# Nanobody design against a DUF433 domain-containing protein

The target was a DUF433 domain-containing protein from Alphaproteobacteria: MTIKVAVRSDVVCDPTVMSGDPVVRGTRVPAETILAYLRAGYSAQEIFTDYPSLPIDGIDAVIRWAEATHGADWRSPETAAADR

The starting binder, a nanobody numbered sequentially along its chain: QVQLQESGGGLVQAGGSLRLSCTTSGFDSDYNFLSWFRQAPGEEREFVGAINVISGSTDYADSVEGRFTISRDNAKNTFYLQMNSLKTEDTAVYYCARLKAEIILGSLIITADVWGQGTQVTVSS

Structure prediction before any mutation:
């Protein structure tokens, strides 16, 4: 059964956290690192295991950020590379 | 077979406190969070909070943030919902659930694959 969790996480740039690199709010987890995991096909369980400070909606926050940053085809490394 | 069982519900006056327990049984590593939900009469089941089974980190719905605390005792296979500063709108059947997170077509999908039977909490004014 799919459930609704209140989504309040986002990706932020705070100069006092990781020198302003994009991170999941309230953590030191870089959004680009989670994006690399998503592109490599890691499961949600593997990501939460490796980055246990992520909030329950933290992966969704990175997905929304990736769409905004790299476009609708953000899953493909070729599309992301072209965005440079 | 994974099973969840709630206990500790009851009648309490507004401003009071109550502690719910959820006992887990069975062995299975295919889940990410243990969670609490509630359902008031005539309403949809509502997320209350969750605890990450690896880290112990917790997340809460805005309506309960600062008043409710989830904790766990791994030695007893039990996790808890401590409810403080209770309000009449907290009246509901409270369920514990096991959550599995999956990435499907680039979207995060969270499902509750095991539910407890529920325990009634009634907050009187």
């Amino acid at each position: 059964m799919t459930i609704k969790v209140a989504v309040r996480s986002d990706v932020v740039c705070d100069p006092t956290v990781m020198s302003g690199d994009p991170v999941v709010r309230g953590t030191r987890v870089p959004a680009e690192t989670i994006l690399a995991y998503l592109r490599a096909g890691y499961s949600a369980q593997e990501i939460f295991t490796d980055y246990p400070s992520l909030p329950i909606d933290g992966i969704d926050a990175v997905i929304r950020w990736a769409e905004a940053t790299h476009g609708a085809d953000w899953r493909s490394p070729e599309t992301a590379a072209a965005d440079r | 077979q994974v099973q969840l069982q709630e206990s500790g519900g009851g009648l309490v006056q507004a401003g009071g406190s109550l502690r719910l327990s959820c006992t887990t049984s069975g062995f299975d590593s295919d889940y990410n969070f243990l969670s609490w939900f509630r359902q008031a009469p005539g309403e949809e089941r509502e997320f209350v909070g969750a605890i990450n089974v690896i880290s112990g980190s917790t997340d809460y719905a805005d309506s309960v943030e600062g008043r409710f605390t989830i904790s766990r005792d791994n030695a007893k296979n039990t996790f808890y919902l401590q409810m403080n500063s209770l309000k009449t709108e907290d009246t509901a059947v409270y369920y514990c659930a096991r959550l599995k997170a999956e990435i499907i077509l680039g979207s995060l999908i969270i499902t509750a694959d095991v539910w407890g039977q529920g325990t009634q909490v009634t907050v009187s004014s």

All structures and effects on binding were computed rather than measured, and may be mistaken.

## The CDR loops and the surface around target F48

The first step was Y31F in the binder's CDR1, where the tyrosine only grazed target Q45. Introduced into the binder, the swap gave a predicted affinity that was about conserved, and the starting design remained the current lead. F31 grazed Q45 in the same way, which suggested that the lost hydroxyl had contributed little.

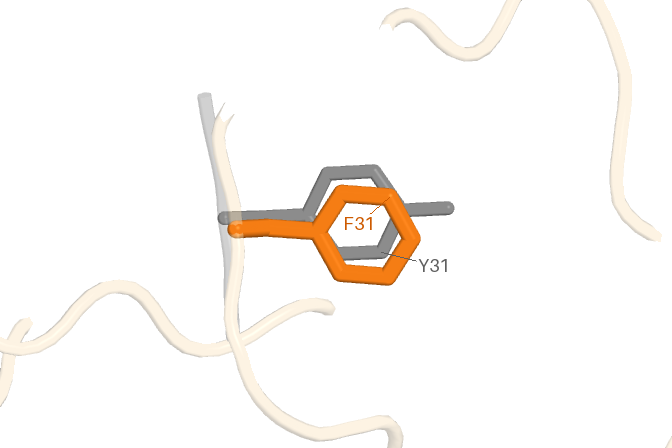
Y31F, with the old side chain in gray and the new one in orange; target residues, blue in close-ups, were too distant to be drawn here. Each close-up shows one of several predicted models, with close polar atoms joined by dashes; some don't hold up in repeat predictions, and the text doesn't count them.

I110W enlarged a CDR3 residue that hydrogen-bonded to target I3, backbone to backbone, and lay against target I3, V5 and I56. The variant was predicted to roughly keep the affinity of the current lead and was not carried forward. W110 retained the backbone bond and rested on target V5, F48 and I56. Binder F47 picked up target I56 and binder A112 picked up target I3, while binder A101 lost target F48, so gains and losses may have cancelled.

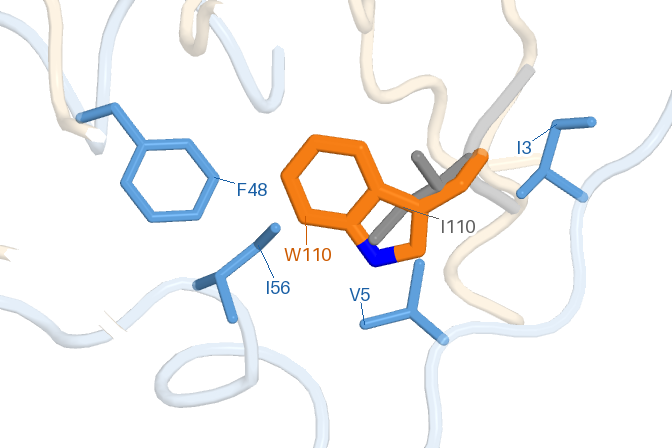
I110W with target I3, V5, F48 and I56.

In CDR2, N52I replaced an asparagine that brushed target F48 and P52. Computed affinity following the swap turned out essentially unchanged, and the current lead stood. I52 settled against F48, but other contacts disappeared, including the hydrogen bond from the backbone of binder S29 to target Q45. The added hydrophobic contact apparently brought no net benefit.

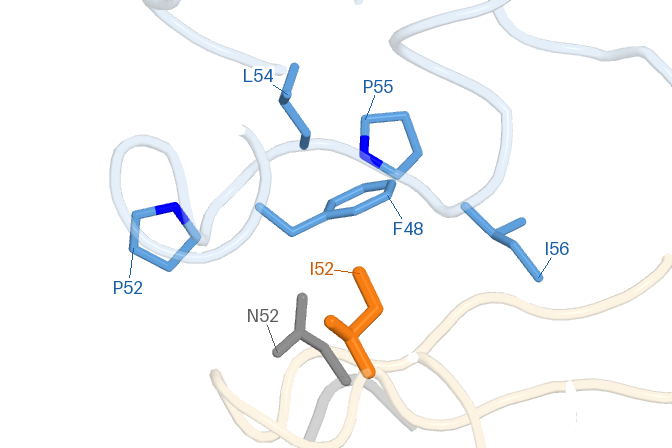
N52I with target F48, P52, L54, P55 and I56.

L108T shortened a CDR3 side chain that sat on I59 and D60 in a target helix. The variant was predicted to be a worse binder than the current lead and was dropped. It could not be placed reliably on the target, so its contacts were unknown. A small, polar threonine probably could not cover the surface that leucine had.

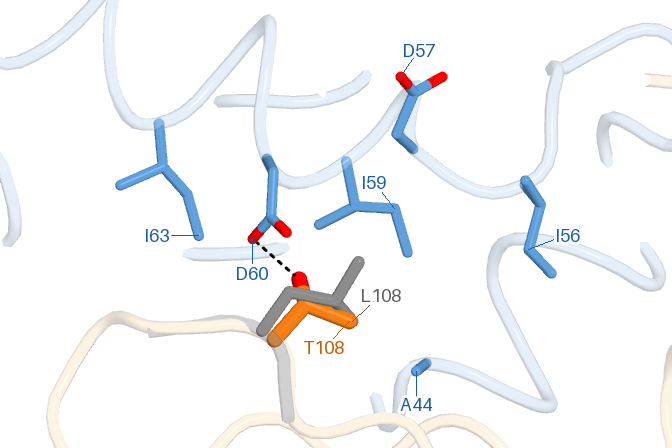
L108T with target A44, I56, I59, D60 and I63.

## Target loops around P55 and at either end of the chain

S57R put a long, positively charged side chain in CDR2, where serine had only skimmed target P52 and S53. Modelled binding improved after the swap, and this variant became the current lead. R57 lay against target P55, while binder framework residues R45 and F47 gained contacts with target M1 and I56, respectively. The likely advantage was reach, since arginine could extend along a part of the loop that serine missed.

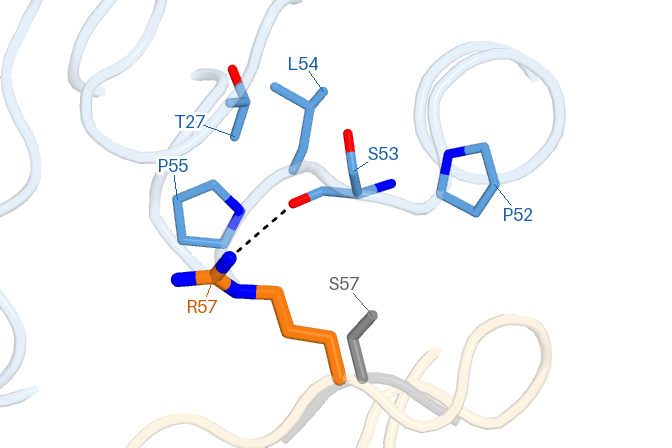
S57R with target T27, P52, S53, L54 and P55.

Nearby in CDR2, S55I replaced a serine that rested on target P52 and hydrogen-bonded to its backbone. The computed verdict was detrimental, so serine stayed. I55 touched target P52 and S53, and binder R57 also met S53, but the hydrogen bond was gone. Extra packing seemed a poor trade for a hydroxyl that paired with the target's backbone.

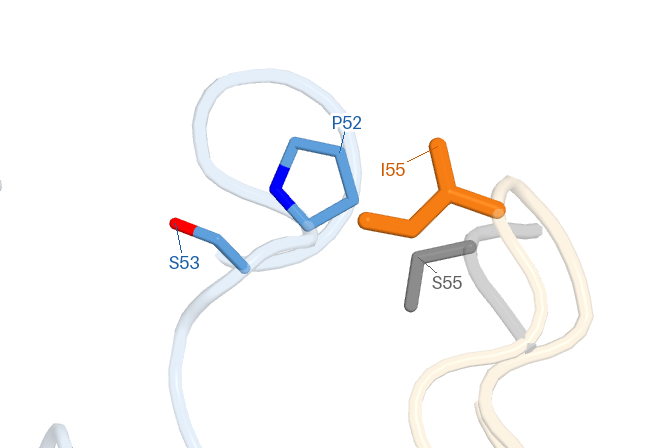
S55I with target P52 and S53.

The next step, L99Y, changed a CDR3 leucine that leaned on target I3. In the binder, this swap gave a predicted affinity that was severely compromised, and it was discarded. Y99 contacted target V5 and I56 instead. Binder I110 lost its packing against target I3, and binder F47 lost target I56. The larger ring may have crowded a hydrophobic cluster that already fitted closely.

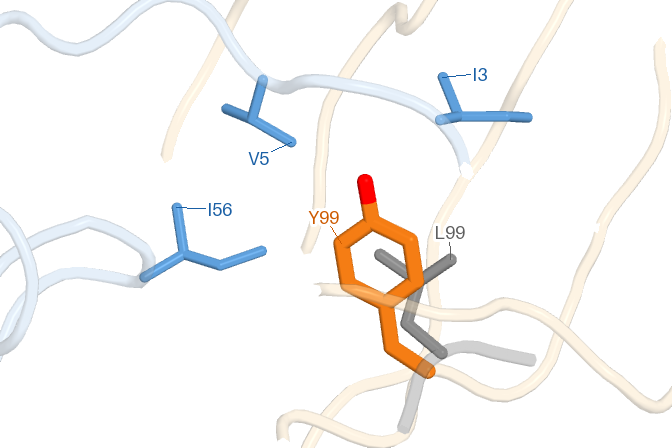
L99Y with target I3, V5 and I56.

I54S trimmed a CDR2 residue that, in the current lead, lay on target T49 and P52. The variant was expected to keep about the same affinity and was not adopted. S54 made no lasting contact with the target, which implied that the isoleucine's packing had been dispensable.

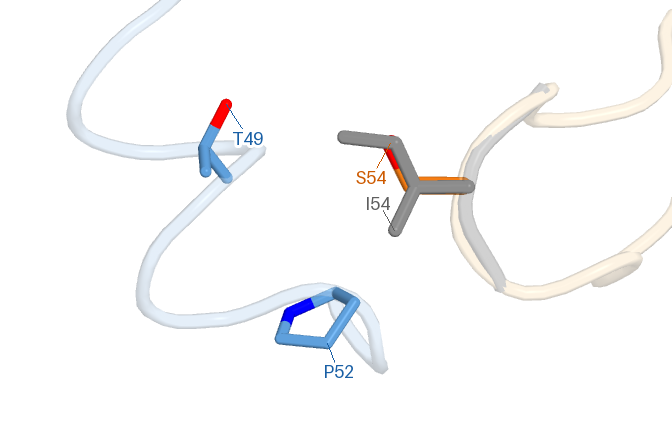
I54S with target T49 and P52.

D59P altered a CDR2 aspartate that pressed against target P55 and I56 and hydrogen-bonded to the I56 backbone. Predicted affinity following the swap turned out far lower, and aspartate was retained. No dependable model of the complex emerged. Proline has neither a backbone NH nor a polar side chain, and it restricts the backbone, so it may have both removed the bond and distorted the strand.

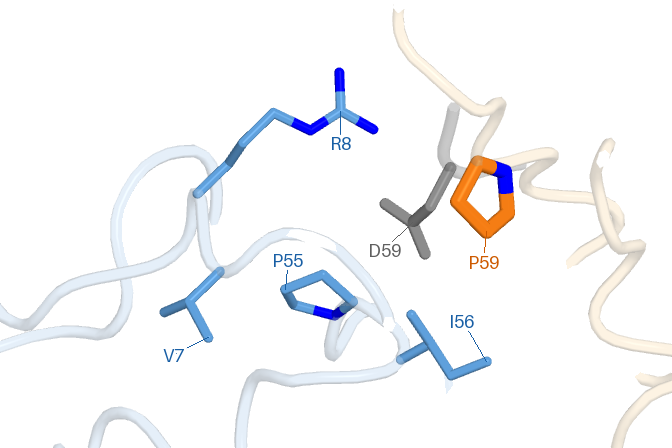
D59P with target V7, R8, P55 and I56.

In CDR3, L105R replaced a leucine whose backbone hydrogen-bonded to target R75. The variant was modelled as about as good a binder as the current lead, which stayed in place. R105 lost that bond and only grazed R75, while binder F47 and D59 gained contacts with target V7 and some other packing lapsed. The bond to R75 was probably of little importance.

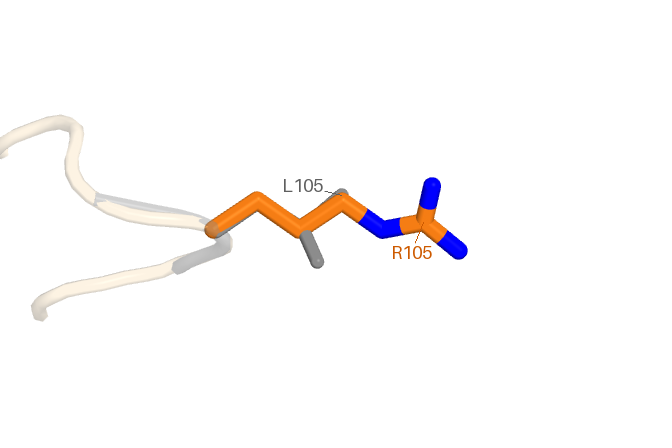
L105R, with no target residue near enough to be drawn.

## CDR1 and CDR2 beside target Q45 to P55

R57T exchanged the binder arginine lying on target P55 for a short, branched residue. Predicted binding deteriorated after the swap, so arginine was kept. T57 hydrogen-bonded to the backbone of target P52 but no longer met P55, and binder L99 and I110 lost their packing on target I3. The new bond apparently could not make up for those losses.

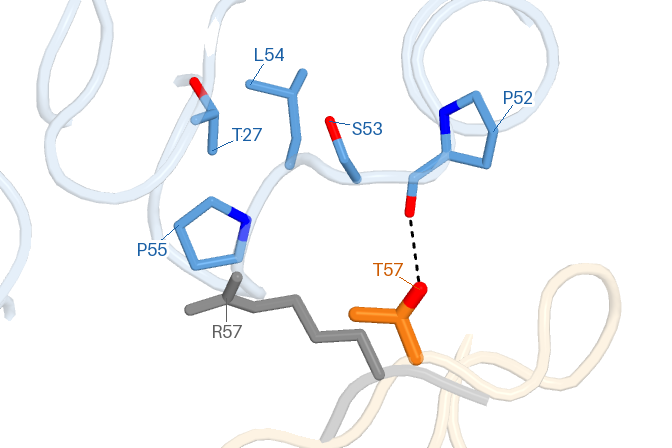
R57T with target T27, P52, S53, L54 and P55.

R57E reversed the charge of the same binder residue next to target P55. The prediction judged the variant detrimental, and it was set aside. E57 merely brushed target P52 and S53, much as serine had, and the framework contacts that had arrived with arginine vanished. Charge may have mattered, but neutral threonine had also fallen short, so losing P55 was the simpler explanation.

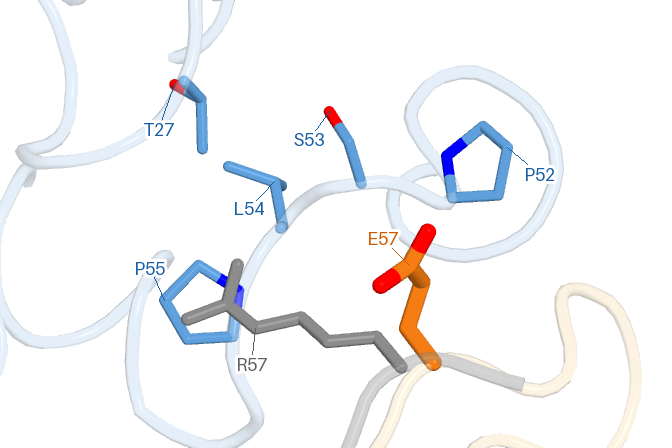
R57E with target T27, P52, S53, L54 and P55.

N32D added a negative charge in CDR1, where the asparagine of the current lead lightly touched target Q45 and F48. Introduced into the binder, it gave an improved predicted affinity, and the current lead now carried S57R and N32D. D32 only grazed Q45. Binder F47 gained target V7, while several contacts elsewhere were lost. These changes did not clearly explain the gain.

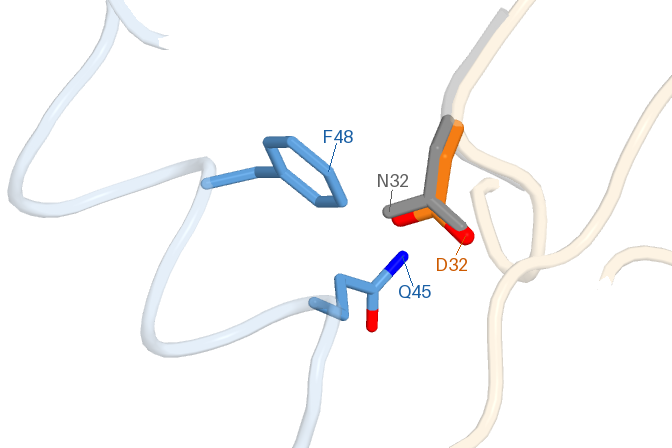
N32D with target Q45 and F48.

R57Y placed an aromatic ring in CDR2. In the new current lead, the arginine hydrogen-bonded to the backbone of target S53 and lay along target L54 and P55. The variant was predicted to lose a great deal of affinity and was rejected. Y57 sat on target P52 and S53 instead, and binder D59 came close to the like-charged target D57. Losing arginine's hold on the loop was the likely cause, perhaps compounded by that repulsion.

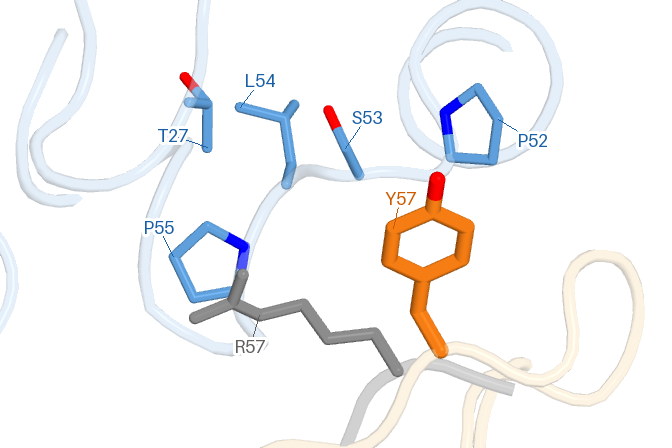
R57Y with target T27, P52, S53, L54 and P55.

## The target helices and their flanking loops

A101T enlarged a CDR3 alanine that was in marginal contact with target A44 and F48. Modelled affinity following the swap turned out lower, and alanine stayed. T101 pressed on F48, but binder I103 lost its contact with target L38. The branched side chain may have nudged CDR3 away from its fit against the helices.

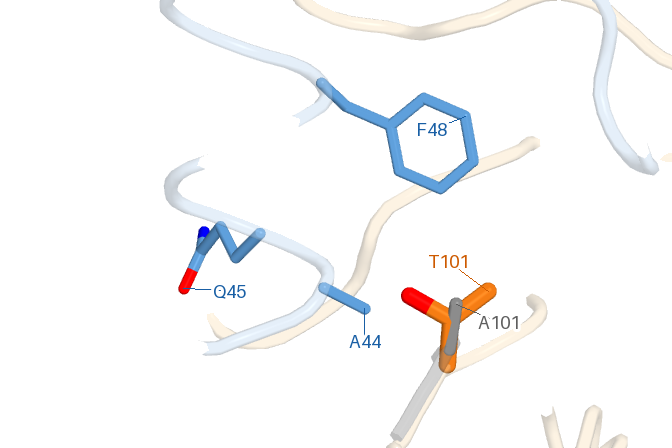
A101T with target A44, Q45 and F48.

R57I substituted a purely hydrophobic residue for the binder arginine that bonded to target S53 and covered target L54 and P55. By prediction, the variant was a far worse binder than the current lead, and it was dropped. I57 touched only S53, without the hydrogen bond. Like the other alternatives to arginine, it missed P55, which supported the idea that the site called for a long, flexible side chain with a hydrogen-bond donor.

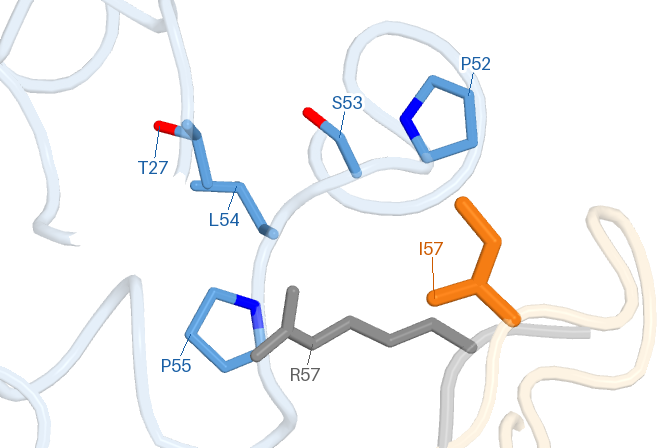
R57I with target T27, P52, S53, L54 and P55.

L108Y replaced the CDR3 leucine resting on target I59 and D60. Computed binding improved after the swap, which joined S57R and N32D in the current lead. Y108 kept that packing and added a hydrogen bond to the backbone of target I56. Tyrosine probably supplied the bulk that threonine had lacked, while carrying its hydroxyl far enough to find a backbone partner.

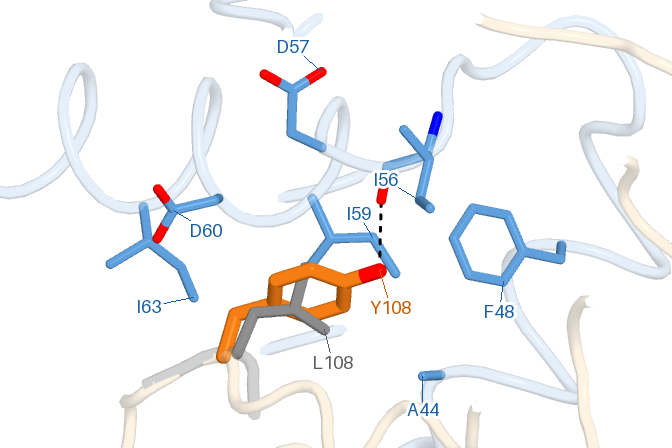
L108Y with target F48, I56, D57, I59, D60 and I63.

L105S put a small polar residue in CDR3, where the leucine by now only skimmed target R75. The predicted verdict was inconsequential, and the current lead was unchanged. S105 skimmed R75 as well. Together with the arginine result, this suggested that the side chain at binder position 105 mattered little.

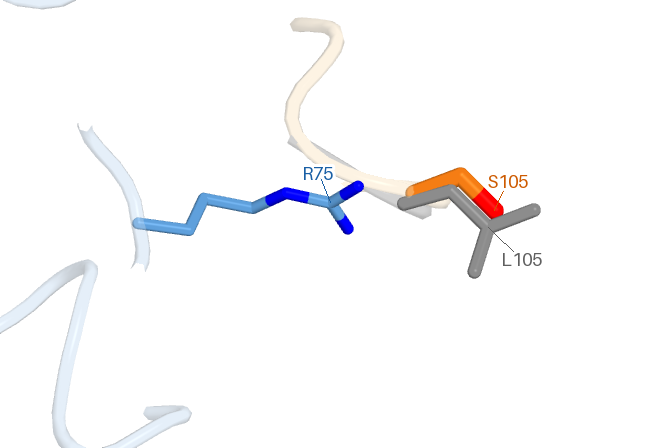
L105S with target R75.

## The whole interface

The best design carried N32D, S57R and L108Y: QVQLQESGGGLVQAGGSLRLSCTTSGFDSDYDFLSWFRQAPGEEREFVGAINVISGRTDYADSVEGRFTISRDNAKNTFYLQMNSLKTEDTAVYYCARLKAEIILGSYIITADVWGQGTQVTVSS

It was predicted to bind far better than the starting nanobody, and its interface was modelled with confidence.

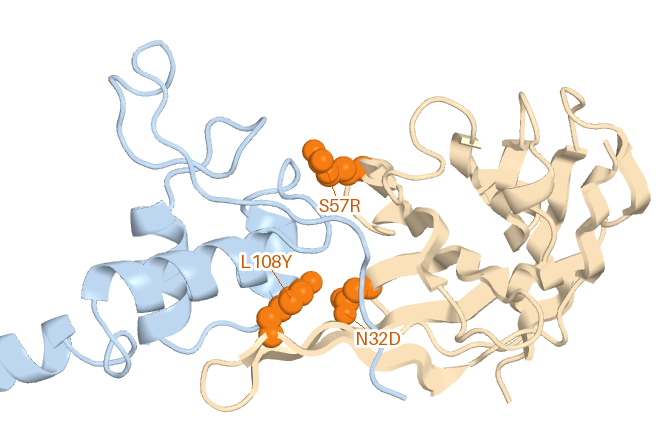
The final complex, with the target in pale blue, the binder in pale orange and the side chains changed by N32D, S57R and L108Y as orange spheres.

The predictions favored a binder that combined packing with hydrogen bonds to the backbone of the target loop from P52 to I56. On the binder, that meant a small hydroxyl side chain at 55, arginine at 57, aspartate at 59 and tyrosine at 108, whose ring also lay on target I59 and D60. Aspartate was preferred to asparagine at binder position 32, for unclear reasons.

Hydrophobic contacts carried much of the remaining interface. Binder F33 covered target F48 and I56, binder I103 met target L38, A44 and I59, and binder F47 spanned target V5 to V7 and I56. At the target's N-terminus, binder F37, L99 and I110 gathered around I3, binder T111 and W115 lay against M1, and binder I110 and A112 paired with the target's backbone.

The predictions argued against proline at binder position 59, tyrosine at 99 and every replacement tried for R57, especially tyrosine and isoleucine. They also disfavored losing the hydroxyl at 55, adding bulk at 101 and shortening 108. Binder positions 31, 52, 54, 105 and 110 tolerated the swaps tried, without a clear predicted gain.